A binder for this site on a Stenotrophomonas AAA family ATPase must satisfy several kinds of chemistry at once: an exposed strand edge offers backbone hydrogen bonds, nonpolar patches offer surface to bury, and polar and charged groups need partners to replace water.

Target: MKLMVGHTKGGTGKTTLALNLGVTQTLRGRDVWMVDADVQGTLLAALAQRGDRLPPIAAAHYTDGDALLSQMKQAYRYDDVVIDAGGRDSPQLRAGLIAVDVLLVPFQPRNFDLWALEDLGHLVKEAEEIRRRRGDAPLRILGVLNQADTAGQDNDQAMALATQTIPGLQALQVQIRRRKSYNNAAADGLAVTEFRPRDTKAIEEIEALVDSVFNNEKAIK

Starting 66-residue minibinder: MSFQEQLREVARRRVERRASSLSEEDRKKLLELFERALDKGIIVIFFGRRSPEDQIEFFEASLEPQ

The predicted pose of the binder on its target:
């Protein structure tokens, strides 16, 4: 599966989610190619902290859209590809929207940005037209609340607006709550599913997210 | 040293370590492809447990024009 974690807004936690998804799939026995498509290179830098840790994870950083499109011709060599597209309208984001199977859109309920969401909706419409013309399958678009509040009102409002704004976006039932373990693990290039000390609630959240994204289970429910 | 220069140095050390277990021919080819990738702003850290042939093919395809 070719997965992109993407948004036109920075600071939505895309890199942390991409890291957790790609590493957890690797720990589940999948051969995963992790792609950093953001000029900052934050995902690649996090993966570099892993050192010689097993299992080994293939990773590259691409700074332009043409390099990313060329890379997608190699996707068949891997069980999964996980792309971190950065936090802006970029050639890499646009390339990914045409090339991937699944777009995962993280939202932060407290830092919700309707204008960025509308921008993403326009890019999705453009990409779906290109895909349709090429005879490619429709893009699966999944929304996930990231850094979700313990009180649900802001959470529900953010997801409702995202669903109304991005055509075909499916709301995931799983919510990724604010937890120190996500940041602590990411500093060492680790998913919470391998990090010590274990945060069982973070692990449950990430395992549920992996299942919803990669196994097509409970994507709506 | 800048953050990007540090990242490139980390990646170079890992490729060199990987290459030390390969044949002379494969080592030279892999290191050459890695440096060409760096010149184009492509940083590859790791190929996992892929064969030398898969690693080289992956680099060559990543460097091919569209």
């Amino acid at each position: 599966m070719k997965l992109m974690v993407g948004h036109t807004k920075g600071g939505t936690g895309k890199t942390t989610l991409a890291l957790n998804l790609g590493v957890t799939q690797t720990l589940r026995g999948r051969d995963v190619w992790m792609v950093d498509a953001d000029v900052q290179g934050t995902l690649l830098a996090a993966l570099a902290q892993r050192g010689d840790r097993l299992p080994p994870i293939a990773a590259a950083h691409y700074t332009d859209g043409d390099a990313l499109l060329s890379q997608m011709k190699q996707a068949y060599r891997y069980d999964d590809v996980v792309i971190d597209a950065g936090g802006r309208d970029s050639p890499q984001l646009r390339a990914g929207l045409i090339a991937v199977d699944v777009l995962l859109v993280p939202f932060q309920p407290r830092n919700f940005d309707l204008w960025a969401l509308e921008d993403l909706g326009h890019l999705v419409k453009e990409a779906e037209e290109i895909r349709r013309r090429r005879g490619d399958a429709p893009l699966r678009i999944l929304g996930v609340l990231n850094q979700a509040d313990t009180a649900g009102q802001d959470n529900d409002q953010a997801m409702a607006l995202a669903t109304q704004t991005i055509p075909g976006l499916q709301a995931l039932q799983v919510q990724i709550r604010r937890r120190k373990s996500y940041n602590n693990a990411a500093a060492d290039g680790l998913a919470v599913t391998e990090f010590r000390p274990r945060d069982t609630k973070a692990i449950e959240e990430i395992e549920a997210l992996v299942d919803s994204v990669f196994n097509n289970e409970k994507a709506i429910k | 040293m800048s953050f990007q220069e540090q990242l490139r140095e980390v990646a170079r050390r890992r490729v060199e370590r990987r290459a030390s277990s390969l044949s002379e021919e494969d080592r030279k080819k892999l290191l050459e492809l890695f440096e060409r990738a760096l010149d184009k702003g492509i940083i590859v850290i790791f190929f996992g447990r892929r064969s030398p042939e898969d690693q080289i093919e992956f680099f060559e395809a990543s460097l091919e024009p569209q």

Every structure here, and every gain, loss or tie, is computed rather than measured. Edits name binder residues, and each mutant is compared with the template, the best design so far.

## Mutant 1

Is Gln4Met + Phe58Tyr predicted to be a stronger binder?

Result: No, it binds about as well, and the template stays. Met4 gives up a hydrogen bond to the target's Gln40 backbone. Tyr58 trades packing on target Trp33, Arg77 and Tyr78 for a hydrogen bond to target Gln71, so gains and losses may cancel.

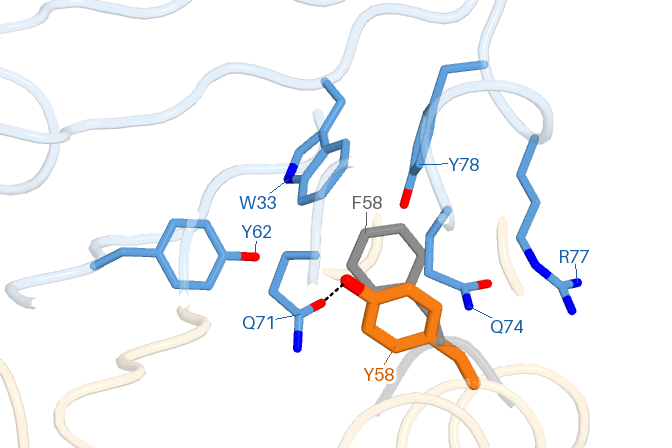
Phe58Tyr near target Trp33, Gln71 and Tyr78, with the old side chain gray, the new orange and the target blue. Here and below, any dashes link polar atoms that lie close in one sampled model; some don't hold up in repeat predictions, and the text doesn't count them.

## Mutant 2

Is the predicted effect of Gln4Ala + Ile45Trp + Ala61Thr + Glu64Val on affinity positive, negative or null?

Result: Negative. The binder cannot be placed reliably. Ile45 ordinarily rests on target Leu44 while pairing backbones with target Ala59, and a bulky indole might disrupt that fit.

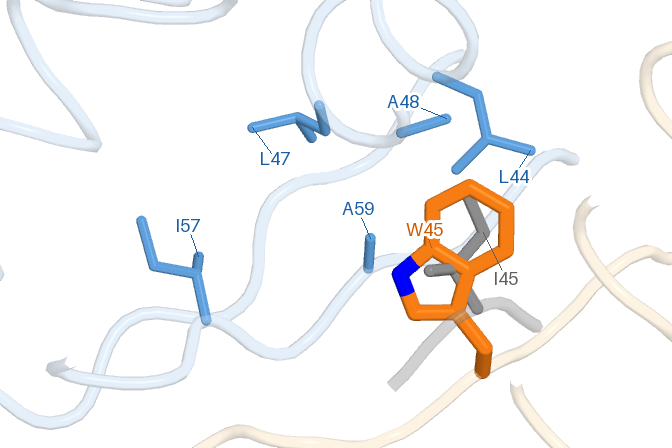
Ile45Trp near target Leu44 and Ala59.

## Mutant 3

What is the expected effect of Leu7Lys + Arg49His + Ser62Gln on binding?

Result: It is expected to diminish binding, and the binding geometry is uncertain. Lys7 would bring charge to target Leu44 and Ala45, while Gln62 may be too long to reproduce serine's hydrogen bond to target Gln71.

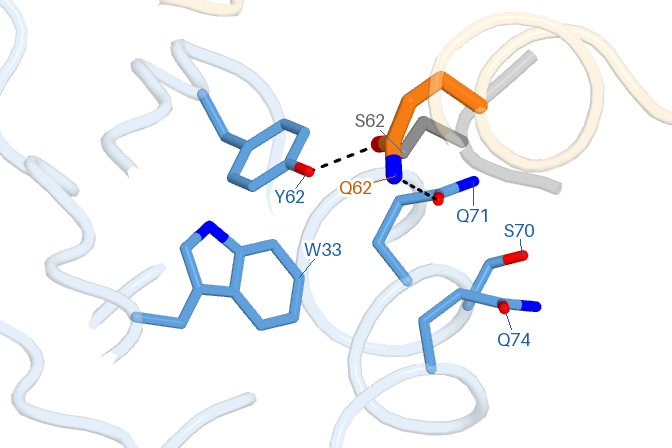
Ser62Gln near target Gln71 and Gln74.

## Mutant 4

Would Arg18Phe help or hurt the modelled interaction?

Result: Help, greatly, and this becomes the template. Neither side chain makes lasting contact with the target, so direct contacts cannot explain the gain. The binder's first helix may settle differently: its Phe3 and Leu7 leave target Ala45 for target Gly41 and His61, respectively.

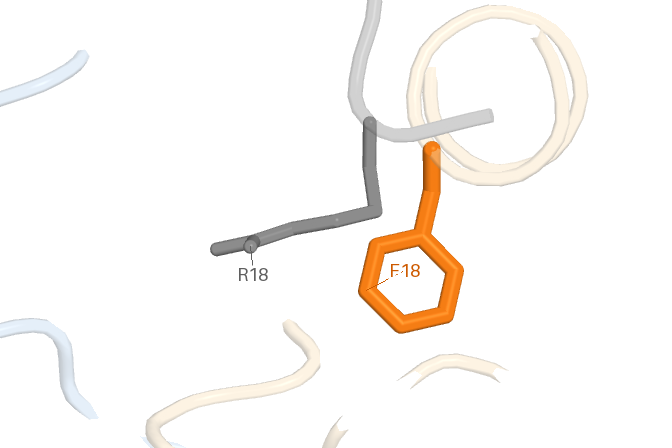
Arg18Phe, with no target residue close enough to draw.

## Mutant 5

Does Val10Ile + Arg36Gln + Arg50His improve predicted binding?

Result: No, it is much worse. His50 replaces a salt bridge to target Asp31 with a hydrogen bond, Ile10 only grazes the target, and Gln36 stays clear. Binder Leu7, Ile42 and Phe46 also lose some packing, leaving the cause unresolved.

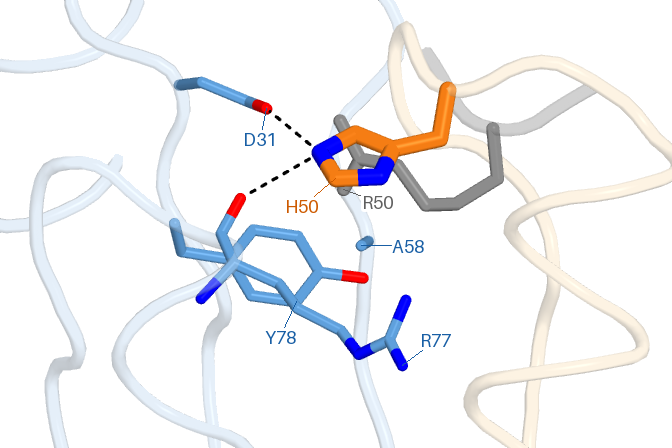
Arg50His near target Asp31, Arg77 and Tyr78.

## Mutant 6

Would Gly41Pro + Ile43Phe + Phe47Met + Arg49Gln tighten or loosen the predicted grip?

Result: Loosen it sharply. Phe43 touches target Tyr62 but lacks isoleucine's backbone pairing with target His61, and Gln49 loses arginine's hydrogen bond to the target's Arg30 backbone. A rigid proline just before the binder's strand may contribute to the slippage.

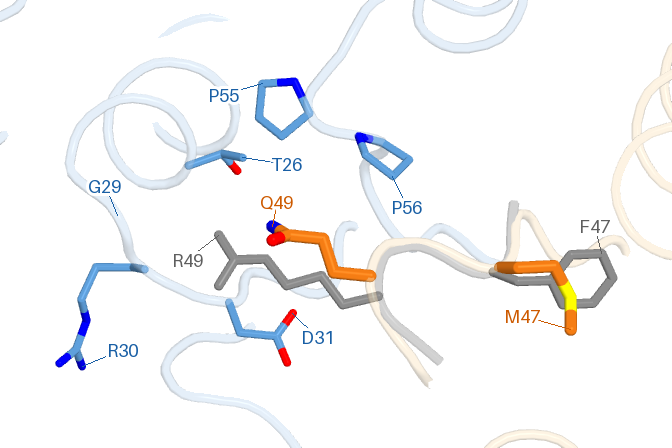
Arg49Gln + Phe47Met near target Arg30, Asp31 and Pro56.

## Mutant 7

Is Phe3Tyr + Arg17Glu + Phe46Tyr predicted to be a stronger binder?

Result: Yes, and all three edits enter the template. Tyr3's hydroxyl can donate a hydrogen bond, and one appears to the target's Gly41 backbone. Tyr46 extends its packing to target Leu44. These gains plausibly outweigh the salt bridge to target Asp52 that leaves with Arg17.

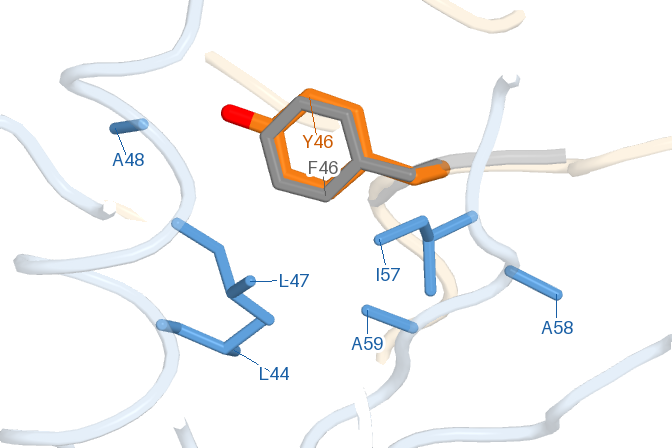
Phe46Tyr near target Leu44, Leu47 and Ala59.

## Mutant 8

Is the predicted effect of Tyr3Arg + Ile42Phe on affinity positive, negative or null?

Result: Positive, and both edits are kept. Arg3, long and rich in donors, hydrogen-bonds to target Thr42 and the Gln40 backbone while lying against Gly41 and Ala45. Phe42 keeps target Tyr62 but releases Gln71. Binder Arg14 also gains a salt bridge to target Asp52, so credit cannot be assigned.

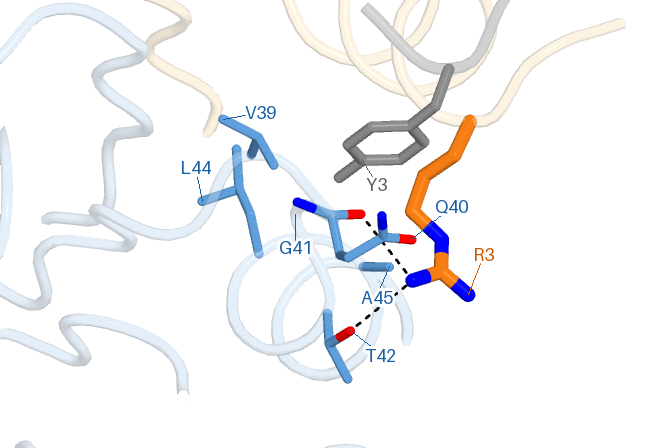
Tyr3Arg near target Gln40, Thr42 and Ala45.

## Mutant 9

What is the expected effect of Gln4Arg + Leu7Met + Ile45Val + Ser62Thr on binding?

Result: It is expected to diminish binding greatly. The shorter Val45 keeps its backbone pairing but stops packing on target Leu44 and Ala48, and Met7 loses target Ala45. Arg4 and Thr62 still form hydrogen bonds, so thinner nonpolar coverage is a likely cause.

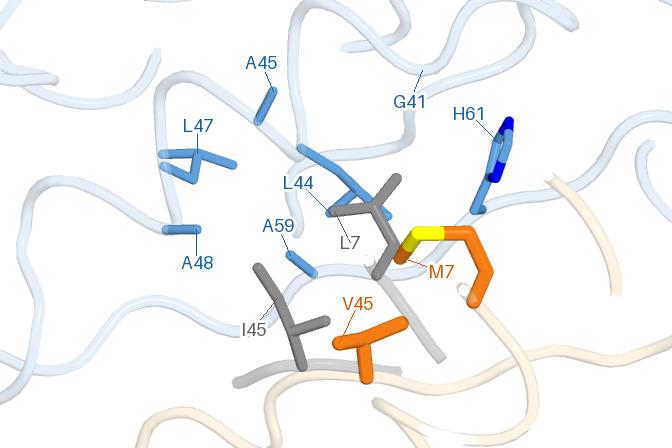
Ile45Val + Leu7Met near target Leu44, Ala45 and Ala48.

## Mutant 10

Would Phe42Pro + Tyr46Gly + Gln66Leu help or hurt the modelled interaction?

Result: Hurt, badly. Gly46 retains backbone pairing with target Ala59 but sheds tyrosine's packing and other hydrogen bonds. Pro42 still meets target Tyr62, though it constrains the loop, and Leu66 swaps a hydrogen bond to target Lys73 for packing nearby. No edit can be blamed individually.

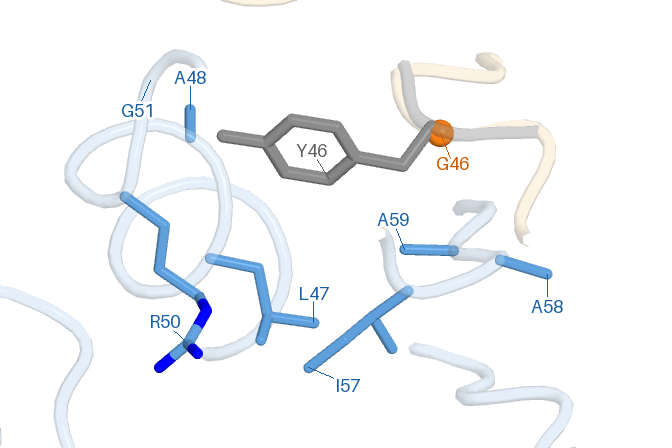
Tyr46Gly near target Leu47, Ala48 and Ala59.

## Mutant 11

Does Arg3His + Ile45Lys improve predicted binding?

Result: No, it falls steeply. The shorter His3 loses arginine's hydrogen bonds to target Gln40 and Thr42. Lys45 loses target Ala48 and brings a charge beside target Leu44, where shedding water is probably costly.

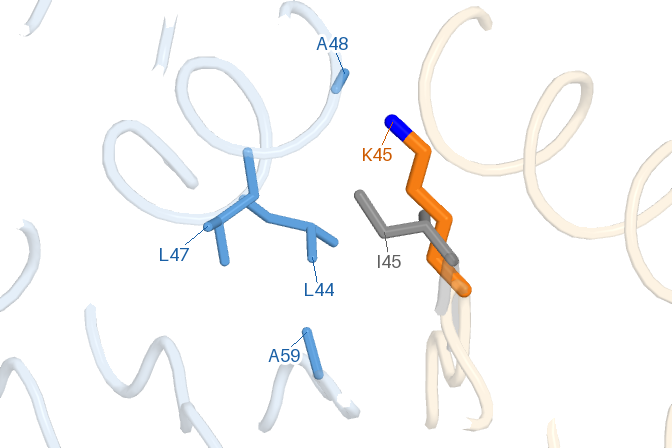
Ile45Lys near target Leu44 and Ala48.

## Mutant 12

Would Phe42Gly + Arg49Asn tighten or loosen the predicted grip?

Result: Loosen it considerably. Gly42 has no ring to lay on target Tyr62, and Asn49 appears too short to reach the target's Gly29 and Arg30 backbone as arginine does. The loops at both ends of the binder's strand thus lose support.

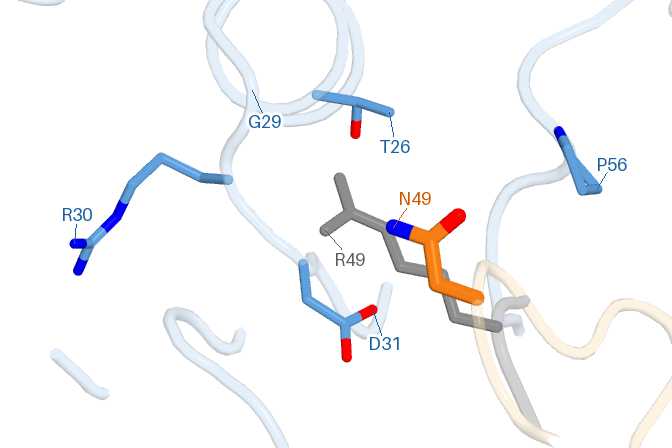
Arg49Asn near target Gly29, Arg30 and Asp31.

## Mutant 13

Is Ile43Ser + Ile45Leu + Tyr46Gln + Ala61Gln predicted to be a stronger binder?

Result: No, it is far weaker. Strand pairing survives and Leu45 keeps isoleucine's partners, but Ser43 uncovers target Leu44 and Gln46 packs less widely than tyrosine. New hydrogen bonds from Gln61 to target Tyr76 and Arg77 apparently cannot compensate.

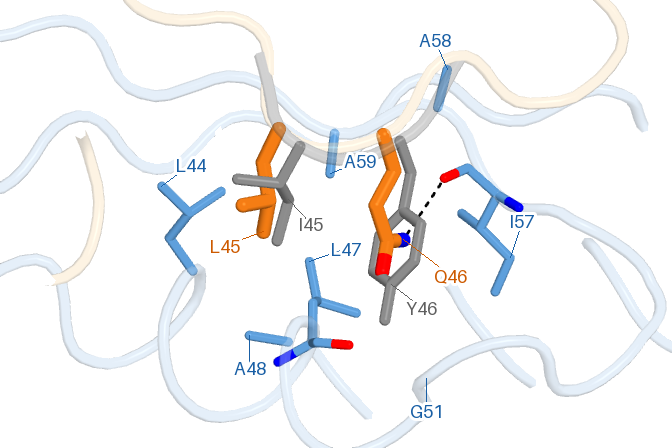
Tyr46Gln + Ile45Leu near target Leu44, Ile57 and Ala59.

## Mutant 14

Is the predicted effect of Val44Glu + Arg50Ile + Glu57Arg on affinity positive, negative or null?

Result: Strongly negative. Ile50 forfeits the salt bridge to target Asp31 and packing on target Tyr78. The other edits make little contact, though Glu44 puts charge near target Ala59 and Ala60, and Arg57 may repel target Arg77.

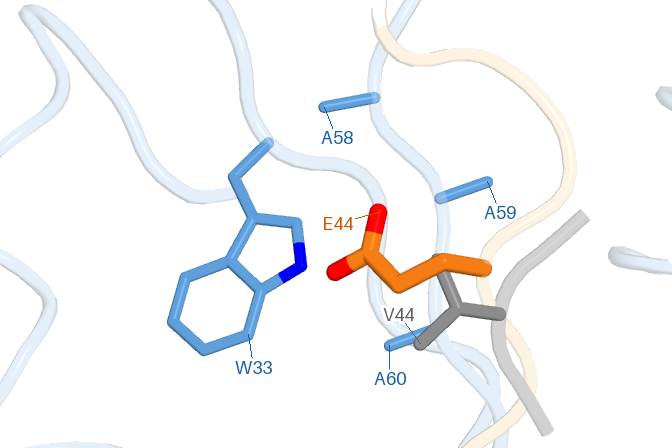
Val44Glu near target Trp33, Ala59 and Ala60.

## Mutant 15

What is the expected effect of Ile45Ala + Tyr46Gln on binding?

Result: It is expected to diminish binding. Both residues stay paired with the target's Ala59 backbone, but Ala45 no longer reaches target Ala48 and Gln46 loses target Ala58. Backbone pairing alone seems insufficient.

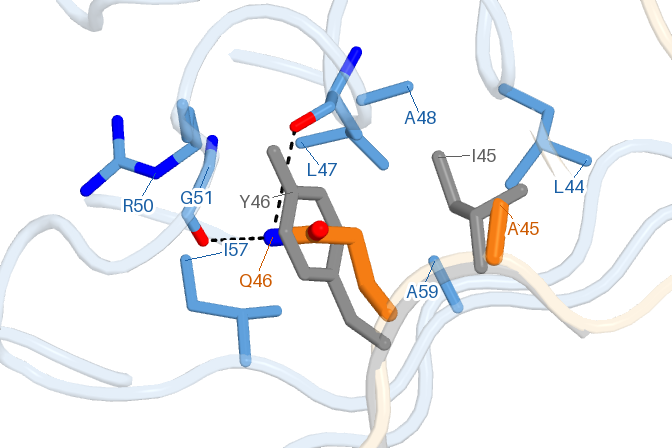
Tyr46Gln + Ile45Ala near target Leu44, Ala48 and Ala59.

## Mutant 16

Would Leu7Asn + Val44Ala + Gly48Gln + Ser62Asn help or hurt the modelled interaction?

Result: Hurt, severely, and no dependable bound arrangement emerges. Asn7 would set a polar amide against target Leu44 and Ala45. Gly48 pairs with the target's Ile57 backbone, perhaps in a shape glutamine adopts less easily.

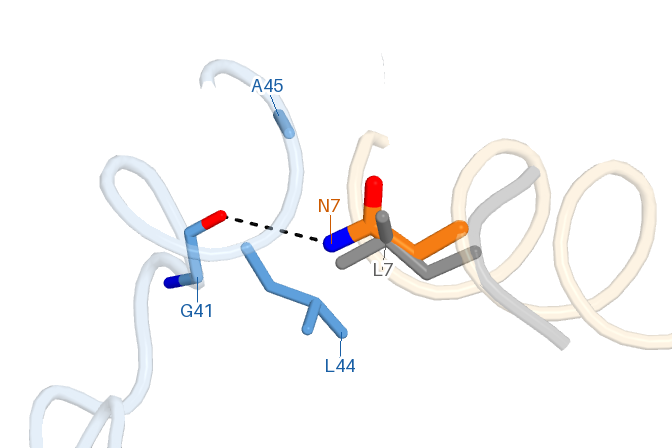
Leu7Asn near target Gly41, Leu44 and Ala45.

## Mutant 17

Does Ala37Leu + Tyr46Gly + Phe47Tyr + Pro65Leu improve predicted binding?

Result: Yes, and it becomes the template. Leu65 lies against target Ser70, Lys73 and Gln74, where proline had no lasting contact. Gly46 again keeps only backbone pairing, Tyr47 merely brushes the target, and Leu37 stays clear. Leu65 is a plausible contributor, and the ring at 46 proves dispensable in this combination, so its removal may not explain mutant 10.

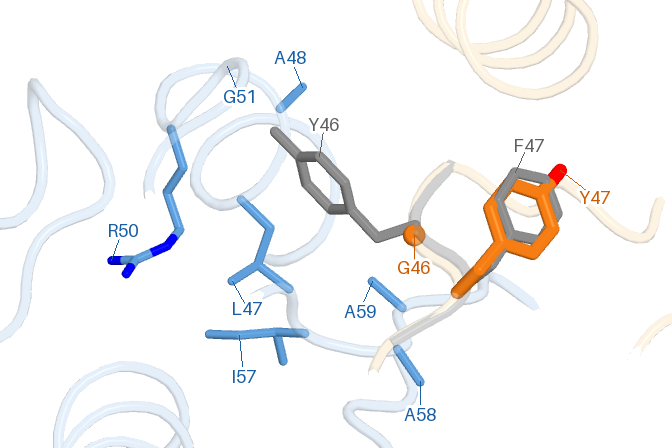
Tyr46Gly + Phe47Tyr near target Ile57, Ala58 and Ala59.

## Mutant 18

Would Gln4Leu + Arg50His + Glu64Ala tighten or loosen the predicted grip?

Result: Neither, likely, and the template stays. His50 keeps target Tyr78 but loses the salt bridge to target Asp31, Leu4 gains packing on target His61, and Ala64 stays clear. Either the bridge matters little or the other edits offset its loss.

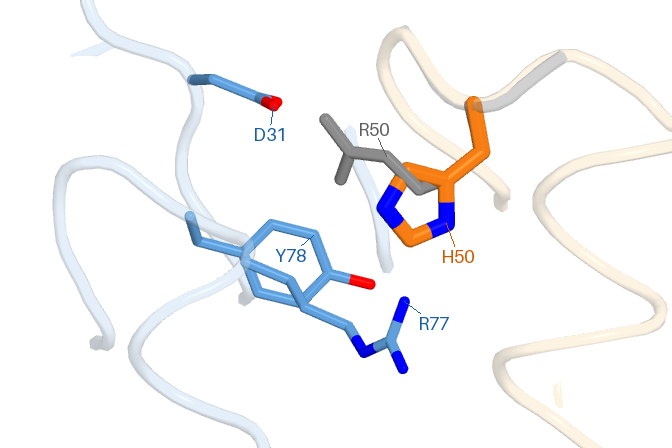
Arg50His near target Asp31, Arg77 and Tyr78.

## What this target wants

The best design is mutant 17, predicted to bind far better than the start, with a confidently modelled interface. It carries Phe3Arg + Arg17Glu + Arg18Phe + Ala37Leu + Ile42Phe + Phe46Gly + Phe47Tyr + Pro65Leu.

Final sequence: MSRQEQLREVARRRVEEFASSLSEEDRKKLLELFERLLDKGFIVIGYGRRSPEDQIEFFEASLELQ

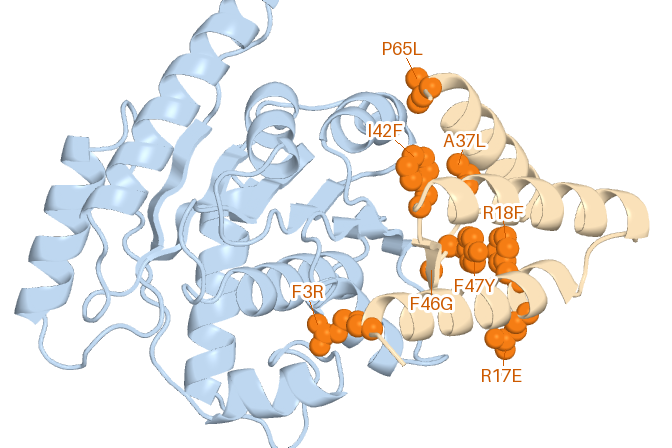
The final complex, target pale blue and binder pale orange, with side chains that differ from the start as orange spheres.

The predictions favor a binder strand paired with target Ala59 and His61, with Ile43 and Ile45 joining Leu7 to cover the nonpolar patch around target Leu44. Position 46 supplies backbone pairing and can do without a side chain. Phe18 is the only edit whose benefit is isolated, and it appears to act indirectly.

Around this core, they favor the reach of binder Arg3, Arg14 and Arg49 for hydrogen bonds to the target's backbone. Binder Phe42 covers target Tyr62, and binder Phe58 covers target Trp33 and Tyr78. A small polar Ser62 and a nonpolar Leu65 suit the target helix bearing Gln71 and Gln74. Binder Arg50 pairs with target Asp31, though histidine is tolerated in one combination.

The predictions argue against polar or charged residues on the Leu44 patch, resizing binder Ile45, shortening Arg3 or Arg49, enlarging Ser62, and removing the ring at 42. These cautions come from combined edits, so each remains an inference.